# Side-chain replacements in an antibody Fv modelled against an XRE family regulator

The target was an XRE family transcriptional regulator from Cytophagales, possibly a single domain of the full protein. Its site comprised helical surfaces and adjoining loops, with a mixture of hydrophobic and charged side chains. All structures and outcomes described here were computed, and none was measured experimentally.

Target sequence: MGHNRDLGYVKAFGKHLKRLRLAKSLSQEELSYKCVIPTSQIGRFERGERSPTLNTIRILAEGLGEEPSKLLEFKYKVKRDL

Starting Fv: VH: EVKLLESGPGLVQPSQTLSLTCTVSGFVLFLYLDSWVRQPPGKGLEWIAAINGYLVIRYNSALKSRLSINRDTSKSQVFLKMNSLQTEDTAIYFCTRMTIIFSTHYWGPGTMVTVSS VL: DIQMTQSPPSLSASLGDKVTITCQASQDISKFLAWYQQKPGKAPRQLIRYTDDNALGTPSRFSGSGSGRDFSFSISNVASEDIASYYCLQNLKSETFGAGTKLEIK

Structure prediction before any mutation:
Amino acid sequence: MGHNRDLGYVKAFGKHLKRLRLAKSLSQEELSYKCVIPTSQIGRFERGERSPTLNTIRILAEGLGEEPSKLLEFKYKVKRDL
Amino acid sequence: EVKLLESGPGLVQPSQTLSLTCTVSGFVLFLYLDSWVRQPPGKGLEWIAAINGYLVIRYNSALKSRLSINRDTSKSQVFLKMNSLQTEDTAIYFCTRMTIIFSTHYWGPGTMVTVSS
Amino acid sequence: DIQMTQSPPSLSASLGDKVTITCQASQDISKFLAWYQQKPGKAPRQLIRYTDDNALGTPSRFSGSGSGRDFSFSISNVASEDIASYYCLQNLKSETFGAGTKLEIK
């Protein structure tokens, strides 16, 4: 567990992953089957409770039938000191 | 190299239960999907069931009530059981493995199962 | 369940021809479509996955295209070793094979 993580970014990724999965009409279990990733881990990624590794992003893209770059195509504004 | 070999009873009688074993050898990755596919003589391919390395299972909906798929990782084996056999279950039965990271789909040579009285 | 309509059921070609086989899905399957070759008496072999991604060892004269519901598989410069039956497979959620296409060389 890394305490240098931007948890807001991880949550944004998770929302984007869920949207891509739902656009394919796949349940978490169906994506788990295709990716060979535990269903509970799919849930953790989507809720922003886990940050996937680069290889995990590649595997998720494979299961979604997307280019890996598509999994990072979401808007996120980095929070700065205000 | 991943290699697959099916084994089964050959000839069985109607109403009996089919038990098939697929033995997988070679370099073994845990990111894989194993499947059973059958082919009646002179006919096309029919997907039956699958199980991935995290034990997520899928069945052909038309056959589901008669099917059970299991795995024994310590022996690198995948099992298929099919209850209530009928003559239309006569087919060559193949096991397959798809590896996710290397995107390779391996097939066994198949085993013939004949269902007749 | 998702139905796959594959045509034609059989096809006769001369050496060097280009041939095309099609599959139509009963619903949108995105690009979750693979193509398999089965030579007589042998197990099937995956040629193409994800519509147009040739598997390792698949010659470039084999190609696939399509998305959604309509998919095509082509062999350019048909050779004698291409005598086989060809099957599409959808794998969006479950898996369904097309009925197959038998290719013969005249």

Binder residues are labelled VH or VL and numbered sequentially along each chain, without an antibody numbering scheme. Each variant was made from the best design so far and compared with it.

## 1. VH L33→F

VH L33, in CDR-H1, rested against target Y33. Phenylalanine was predicted to be tolerated but brought no advantage, so leucine stayed. The ring also reached target K34 and V36, while VH N52 lost its hydrogen bond to the target S32 backbone, and these changes may have cancelled.

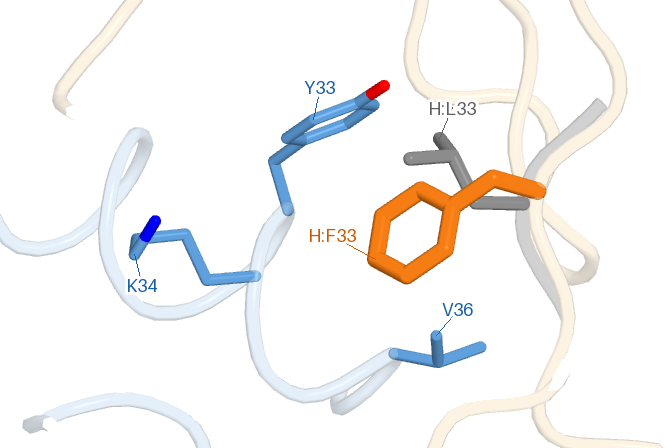
VH L33→F beside target Y33, K34 and V36, with the old side chain gray, the new one orange and target residues blue. Each close-up shows one of several predicted models, with close polar atoms joined by dashes; the text counts only contacts that most of the models share.

## 2. VH Y32→S

The neighbouring VH Y32 only grazed target V36. The serine variant scored above the starting design and became the best design so far. Serine was equally peripheral, and VH A50 and N52 lost contacts with target Y33 and S32, respectively, so the contacts did not explain the gain.

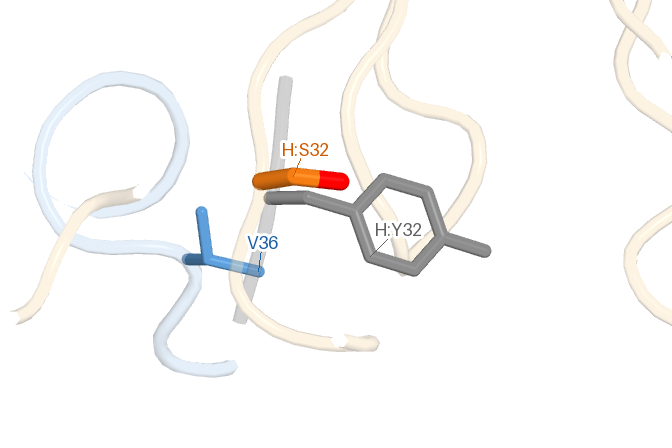
VH Y32→S near target V36.

## 3. VH Y54→D/V56→W

In CDR-H2, VH Y54 covered target V36, I37 and P38, and VH V56 met target Y33. The pair was predicted to be severely damaging and was discarded. The variant could not be placed reliably on the target. A charge against a hydrophobic patch or an oversized ring could each have been responsible.

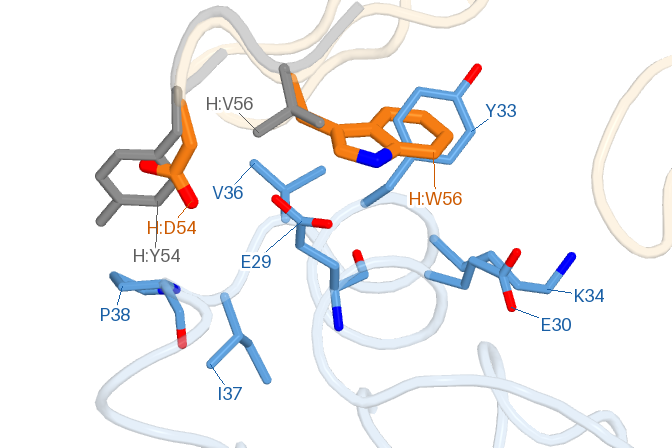
VH Y54→D/V56→W laid onto the earlier design's pose, with target E29, Y33, V36, I37 and P38 among the residues drawn.

## 4. VH I101→D/VL N91→E

VH I101 (CDR-H3) and VL N91 (CDR-L3) formed backbone hydrogen bonds to target R58 and K34, respectively. The calculation disfavored the acidic pair, which was dropped. VL E91 retained its bond, but VH D101 had no persistent contact, and VH S103 lost its bond to target E62. Despite gains around CDR-H2, added negative charge may have unsettled CDR-H3, although neither replacement was tested alone.

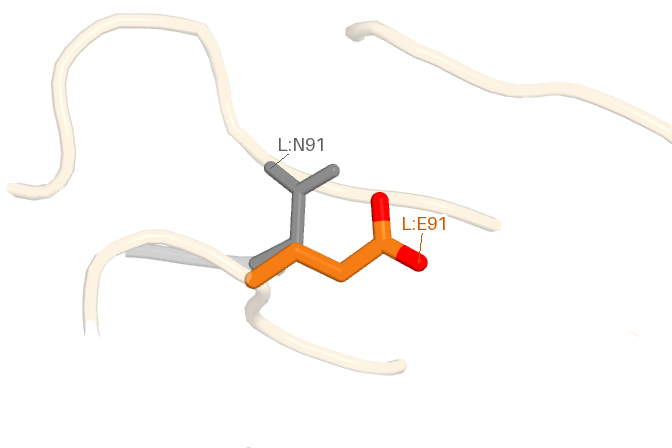
VL N91→E, with no target residue close enough to be drawn.

## 5. VH S32→N/L33→F

VH S32 lay at the fringe of target V36, and VH L33 contacted target Y33. This combination scored far below the best design so far and was rejected. No dependable pose emerged. Since phenylalanine had been tolerated beside the original tyrosine, the cause was probably asparagine or the changed setting of the ring.

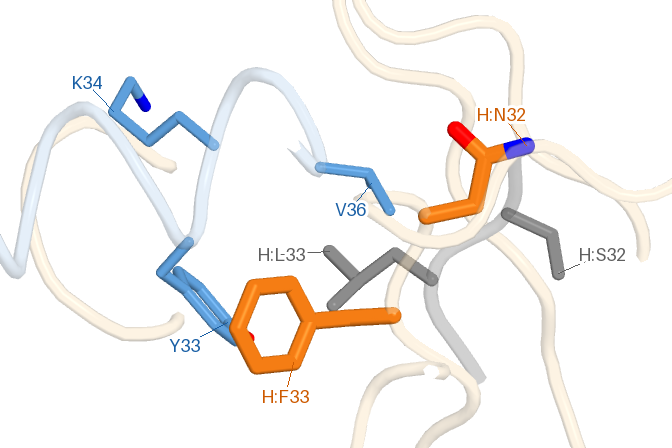
VH S32→N/L33→F laid onto the earlier design's pose, beside target Y33, K34 and V36.

## 6. VH R58→Y

VH R58, in CDR-H2, lay against target Y33 and in the starting design had also formed a salt bridge with target E29. Tyrosine was predicted to impair binding greatly, and arginine was retained. The position of the binder became uncertain, perhaps because a rigid ring fitted poorly beside target Y33.

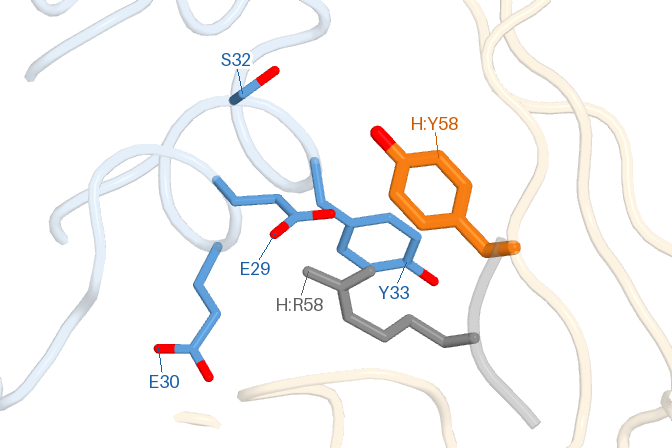
VH R58→Y near target E29, E30, S32 and Y33.

## 7. VH L31→V/Y54→Q

VH L31 (CDR-H1) and VH Y54 both contacted target V36, the latter extending over I37 and P38. The score hardly moved, and neither replacement was kept. Valine made only marginal contact, and VH N52 and I101 each lost an interaction. Glutamine still spanned all three target residues, suggesting that a ring was not essential there.

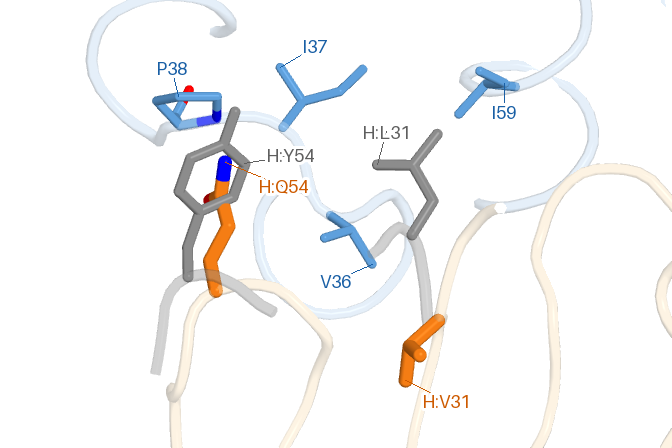
VH L31→V/Y54→Q with target V36, I37, P38 and I59.

## 8. VH F30→L/R58→N

VH F30, in CDR-H1, scarcely reached target V36, whereas VH R58 leaned on target Y33. The calculation was indifferent to this pair, which was set aside. Leucine remained peripheral and asparagine preserved the Y33 contact. The earlier result with tyrosine therefore probably reflected shape more than loss of charge.

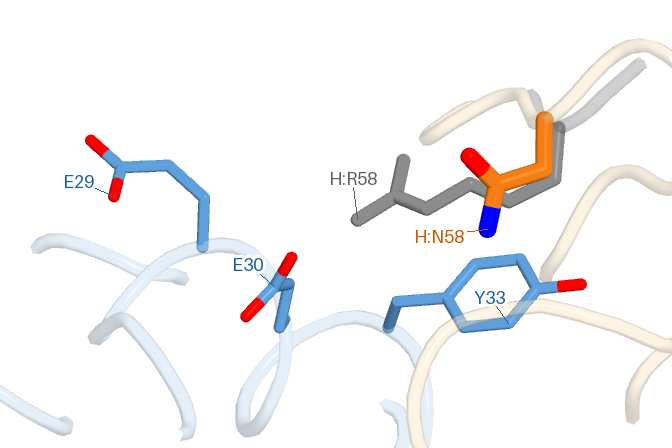
VH R58→N near target E29, E30 and Y33.

## 9. VH V56→I/M98→K

VH V56 touched target Y33, while VH M98, in CDR-H3, had no lasting target contact. Together the replacements were predicted to be advantageous, and both were carried forward. Isoleucine extended the contact to target S32, and lysine came just within reach of target E62. Closer packing, charge complementarity or both may have helped.

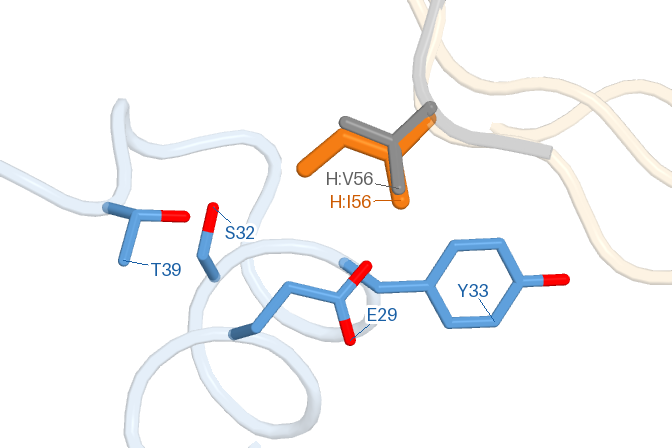
VH V56→I with target E29, S32, Y33 and T39.

## 10. VH I100→P

VH I100, in CDR-H3, sat against target V36 and I59. Proline scored level with isoleucine and was not adopted. It exchanged target I59 for C35 while keeping V36, apparently trading one nonpolar contact for another.

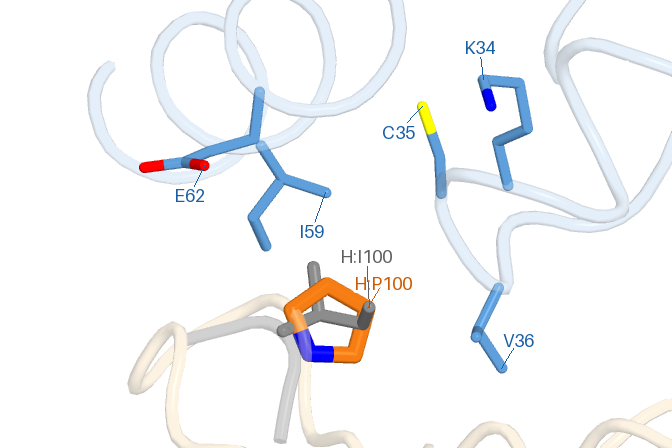
VH I100→P among target K34, C35, V36, I59 and E62.

## 11. VH N52→F/I101→G

VH N52, in CDR-H2, bonded to the target Y33 backbone and touched V36, while the VH I101 backbone bonded to target R58. The variant was predicted to impair binding and went no further. Both hydrogen bonds disappeared. Phenylalanine contacted target S32, V36 and I37, but VH L31 and Y54 lost their hold on V36, as though the ring had displaced them.

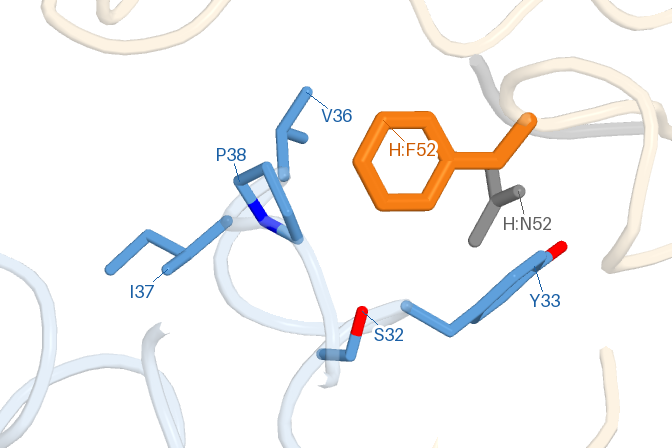
VH N52→F with the old binder laid onto the new pose, beside target S32, Y33, V36, I37 and P38.

## 12. VH Y54→H/VL L92→Y

VH Y54 lay across target V36, I37 and P38, and VL L92, in CDR-L3, made a backbone hydrogen bond to target K34. The calculation favored this variant, which became the best design so far. Both positions kept their contacts. Histidine added a hydrogen bond to the target V36 backbone, while tyrosine bonded to the target K24 backbone and nestled against K24 and L26. Either could have outweighed the loss of an intermittent salt bridge between VH R58 and target E29.

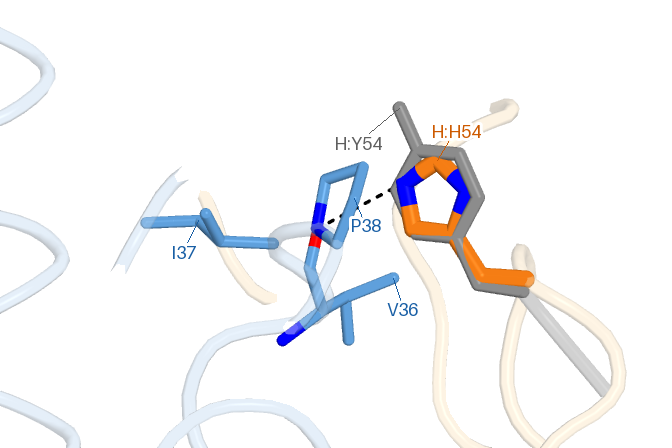
VH Y54→H against target V36, I37 and P38.

## 13. VH F30→T/VL N54→L

Neither VH F30 nor VL N54 (CDR-L2) consistently touched the target. Predicted binding was essentially unchanged, and the originals stayed. The new side chains also lay outside the interface, which probably explained the result.

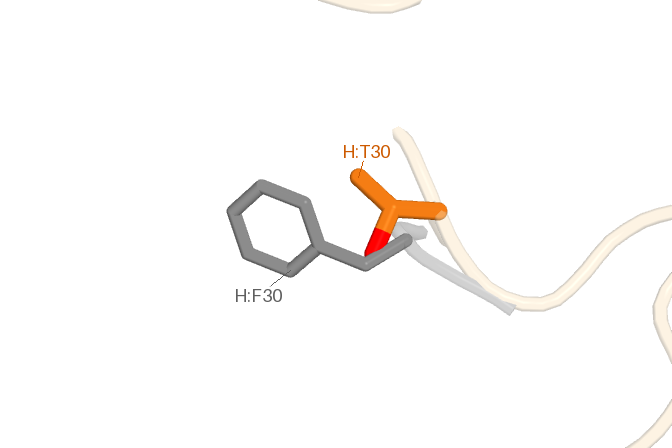
VH F30→T, with no target residue near enough to be shown.

## 14. VH I101→G

VH I101 bonded to target R58 through its backbone and touched target I59. Glycine was predicted to be tolerated, without a gain that warranted keeping it. The hydrogen bond survived, so the side chain appeared dispensable. This pointed to VH N52→F as the likelier liability in variant 11, although the background had since changed.

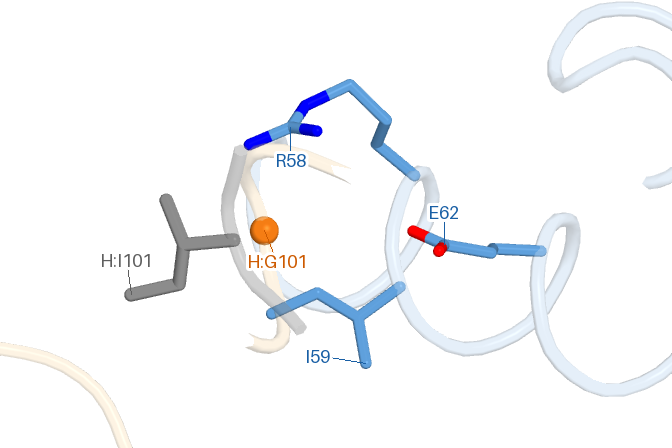
VH I101→G beside target R58, I59 and E62.

## 15. VH F102→K

VH F102, in CDR-H3, only brushed target R58. Lysine scored about the same and was not retained. It made no stable contact, suggesting a minor role for this position. Elsewhere, VL E95 gained a hydrogen bond to target Y33, VL Y50 lost one to target E62, and VH R58 approached the like-charged target K34.

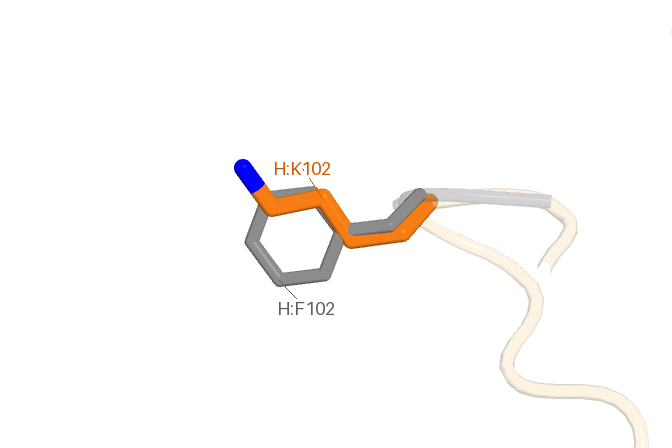
VH F102→K, with no target residue within drawing range.

## 16. VL S30→E

VL S30, in CDR-L1, now made only glancing contact with target K24. The replacement was neutral in the calculation, and serine remained. Glutamate lay against K24 without forming a salt bridge, perhaps explaining why the opposite charge brought no benefit. VH R58 regained its bridge to target E29.

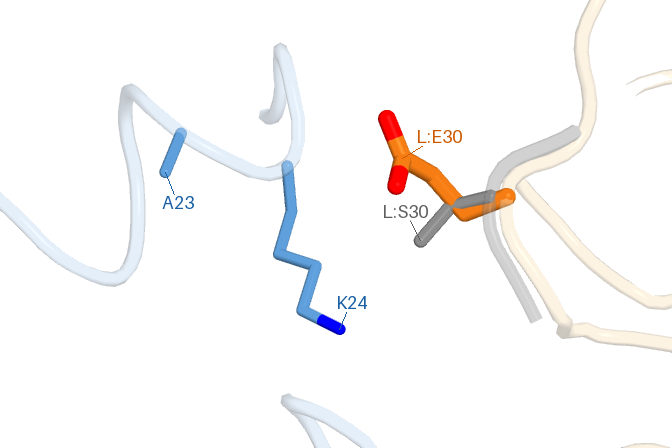
VL S30→E near target A23 and K24.

## 17. VH S103→D/VL F32→H

VH S103 (CDR-H3) hydrogen-bonded to target E62, and VL F32 (CDR-L1) contacted target K24, K34 and L64. The variant scored below the best design so far and was discarded. Target E62 lost its bonds to VH position 103, VL R49 and VL Y50, consistent with repulsion by aspartate. Histidine gained a hydrogen bond to target K34 but no longer covered K24, so it may also have contributed.

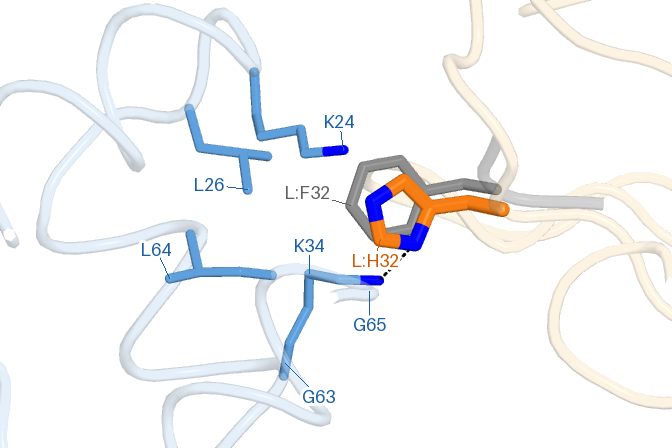
VL F32→H among target K24, L26, K34, G63, L64 and G65.

## 18. VH I56→N/VL F32→Y

VH I56 met target S32 and Y33, while VL F32 lay against target K24, K34 and L64. The pair was predicted to be tolerated and left the best design so far in place. Tyrosine kept the ring's contacts and added hydrogen bonds to the target G63 and L64 backbone. These gains may have been offset, since asparagine lost target S32 and VL Y50 lost a bond to target E62.

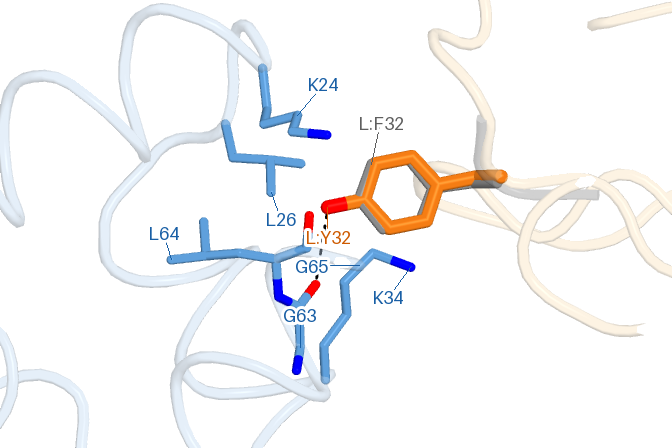
VL F32→Y with target K24, L26, K34, G63, L64 and G65.

## The final design and the preferences of the site

Variant 12 was the best overall, carrying VH Y32→S/Y54→H/V56→I/M98→K and VL L92→Y. It scored far above the starting design, although its predicted interface was only moderately confident.

Final Fv: VH: EVKLLESGPGLVQPSQTLSLTCTVSGFVLFLSLDSWVRQPPGKGLEWIAAINGHLIIRYNSALKSRLSINRDTSKSQVFLKMNSLQTEDTAIYFCTRKTIIFSTHYWGPGTMVTVSS VL: DIQMTQSPPSLSASLGDKVTITCQASQDISKFLAWYQQKPGKAPRQLIRYTDDNALGTPSRFSGSGSGRDFSFSISNVASEDIASYYCLQNYKSETFGAGTKLEIK

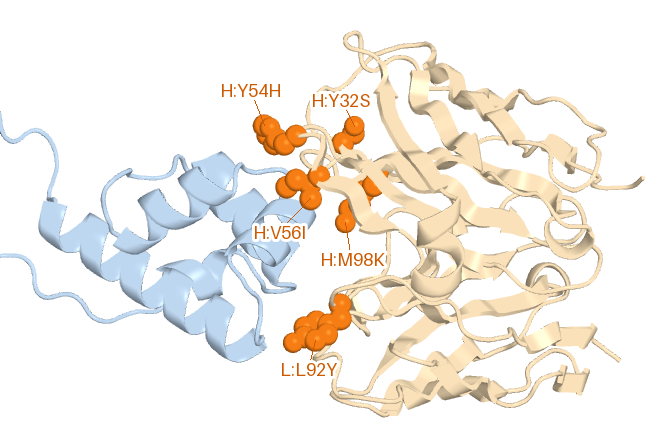
The final complex, with the target pale blue, the binder pale orange and side chains differing from the start as orange spheres.

The predictions favored moderately sized side chains around target Y33 and V36–P38. Contact came from aliphatic VH L31, L33, I56 and I100, together with VH R58, while VH N52 and H54 combined packing with hydrogen bonds to the target backbone. Serine was preferred to tyrosine at VH 32, and the VH 101 backbone appeared to matter more than its side chain.

Around target K24, L26 and K34, the favored design placed aromatic rings at VL 32 and 92, supported by backbone hydrogen bonds from VL 91–93. Acidic target residues had basic or hydroxyl partners: VL K93 for E30, and framework VL R49, VL Y50 and VH S103 for E62.

The calculation disfavored variants with large rings at VH 52, 56 or 58, aspartate at VH 54, 101 or 103, or VH N32 beside F33. Of these, only VH R58→Y was tested alone, so the others remained cautions drawn from paired replacements.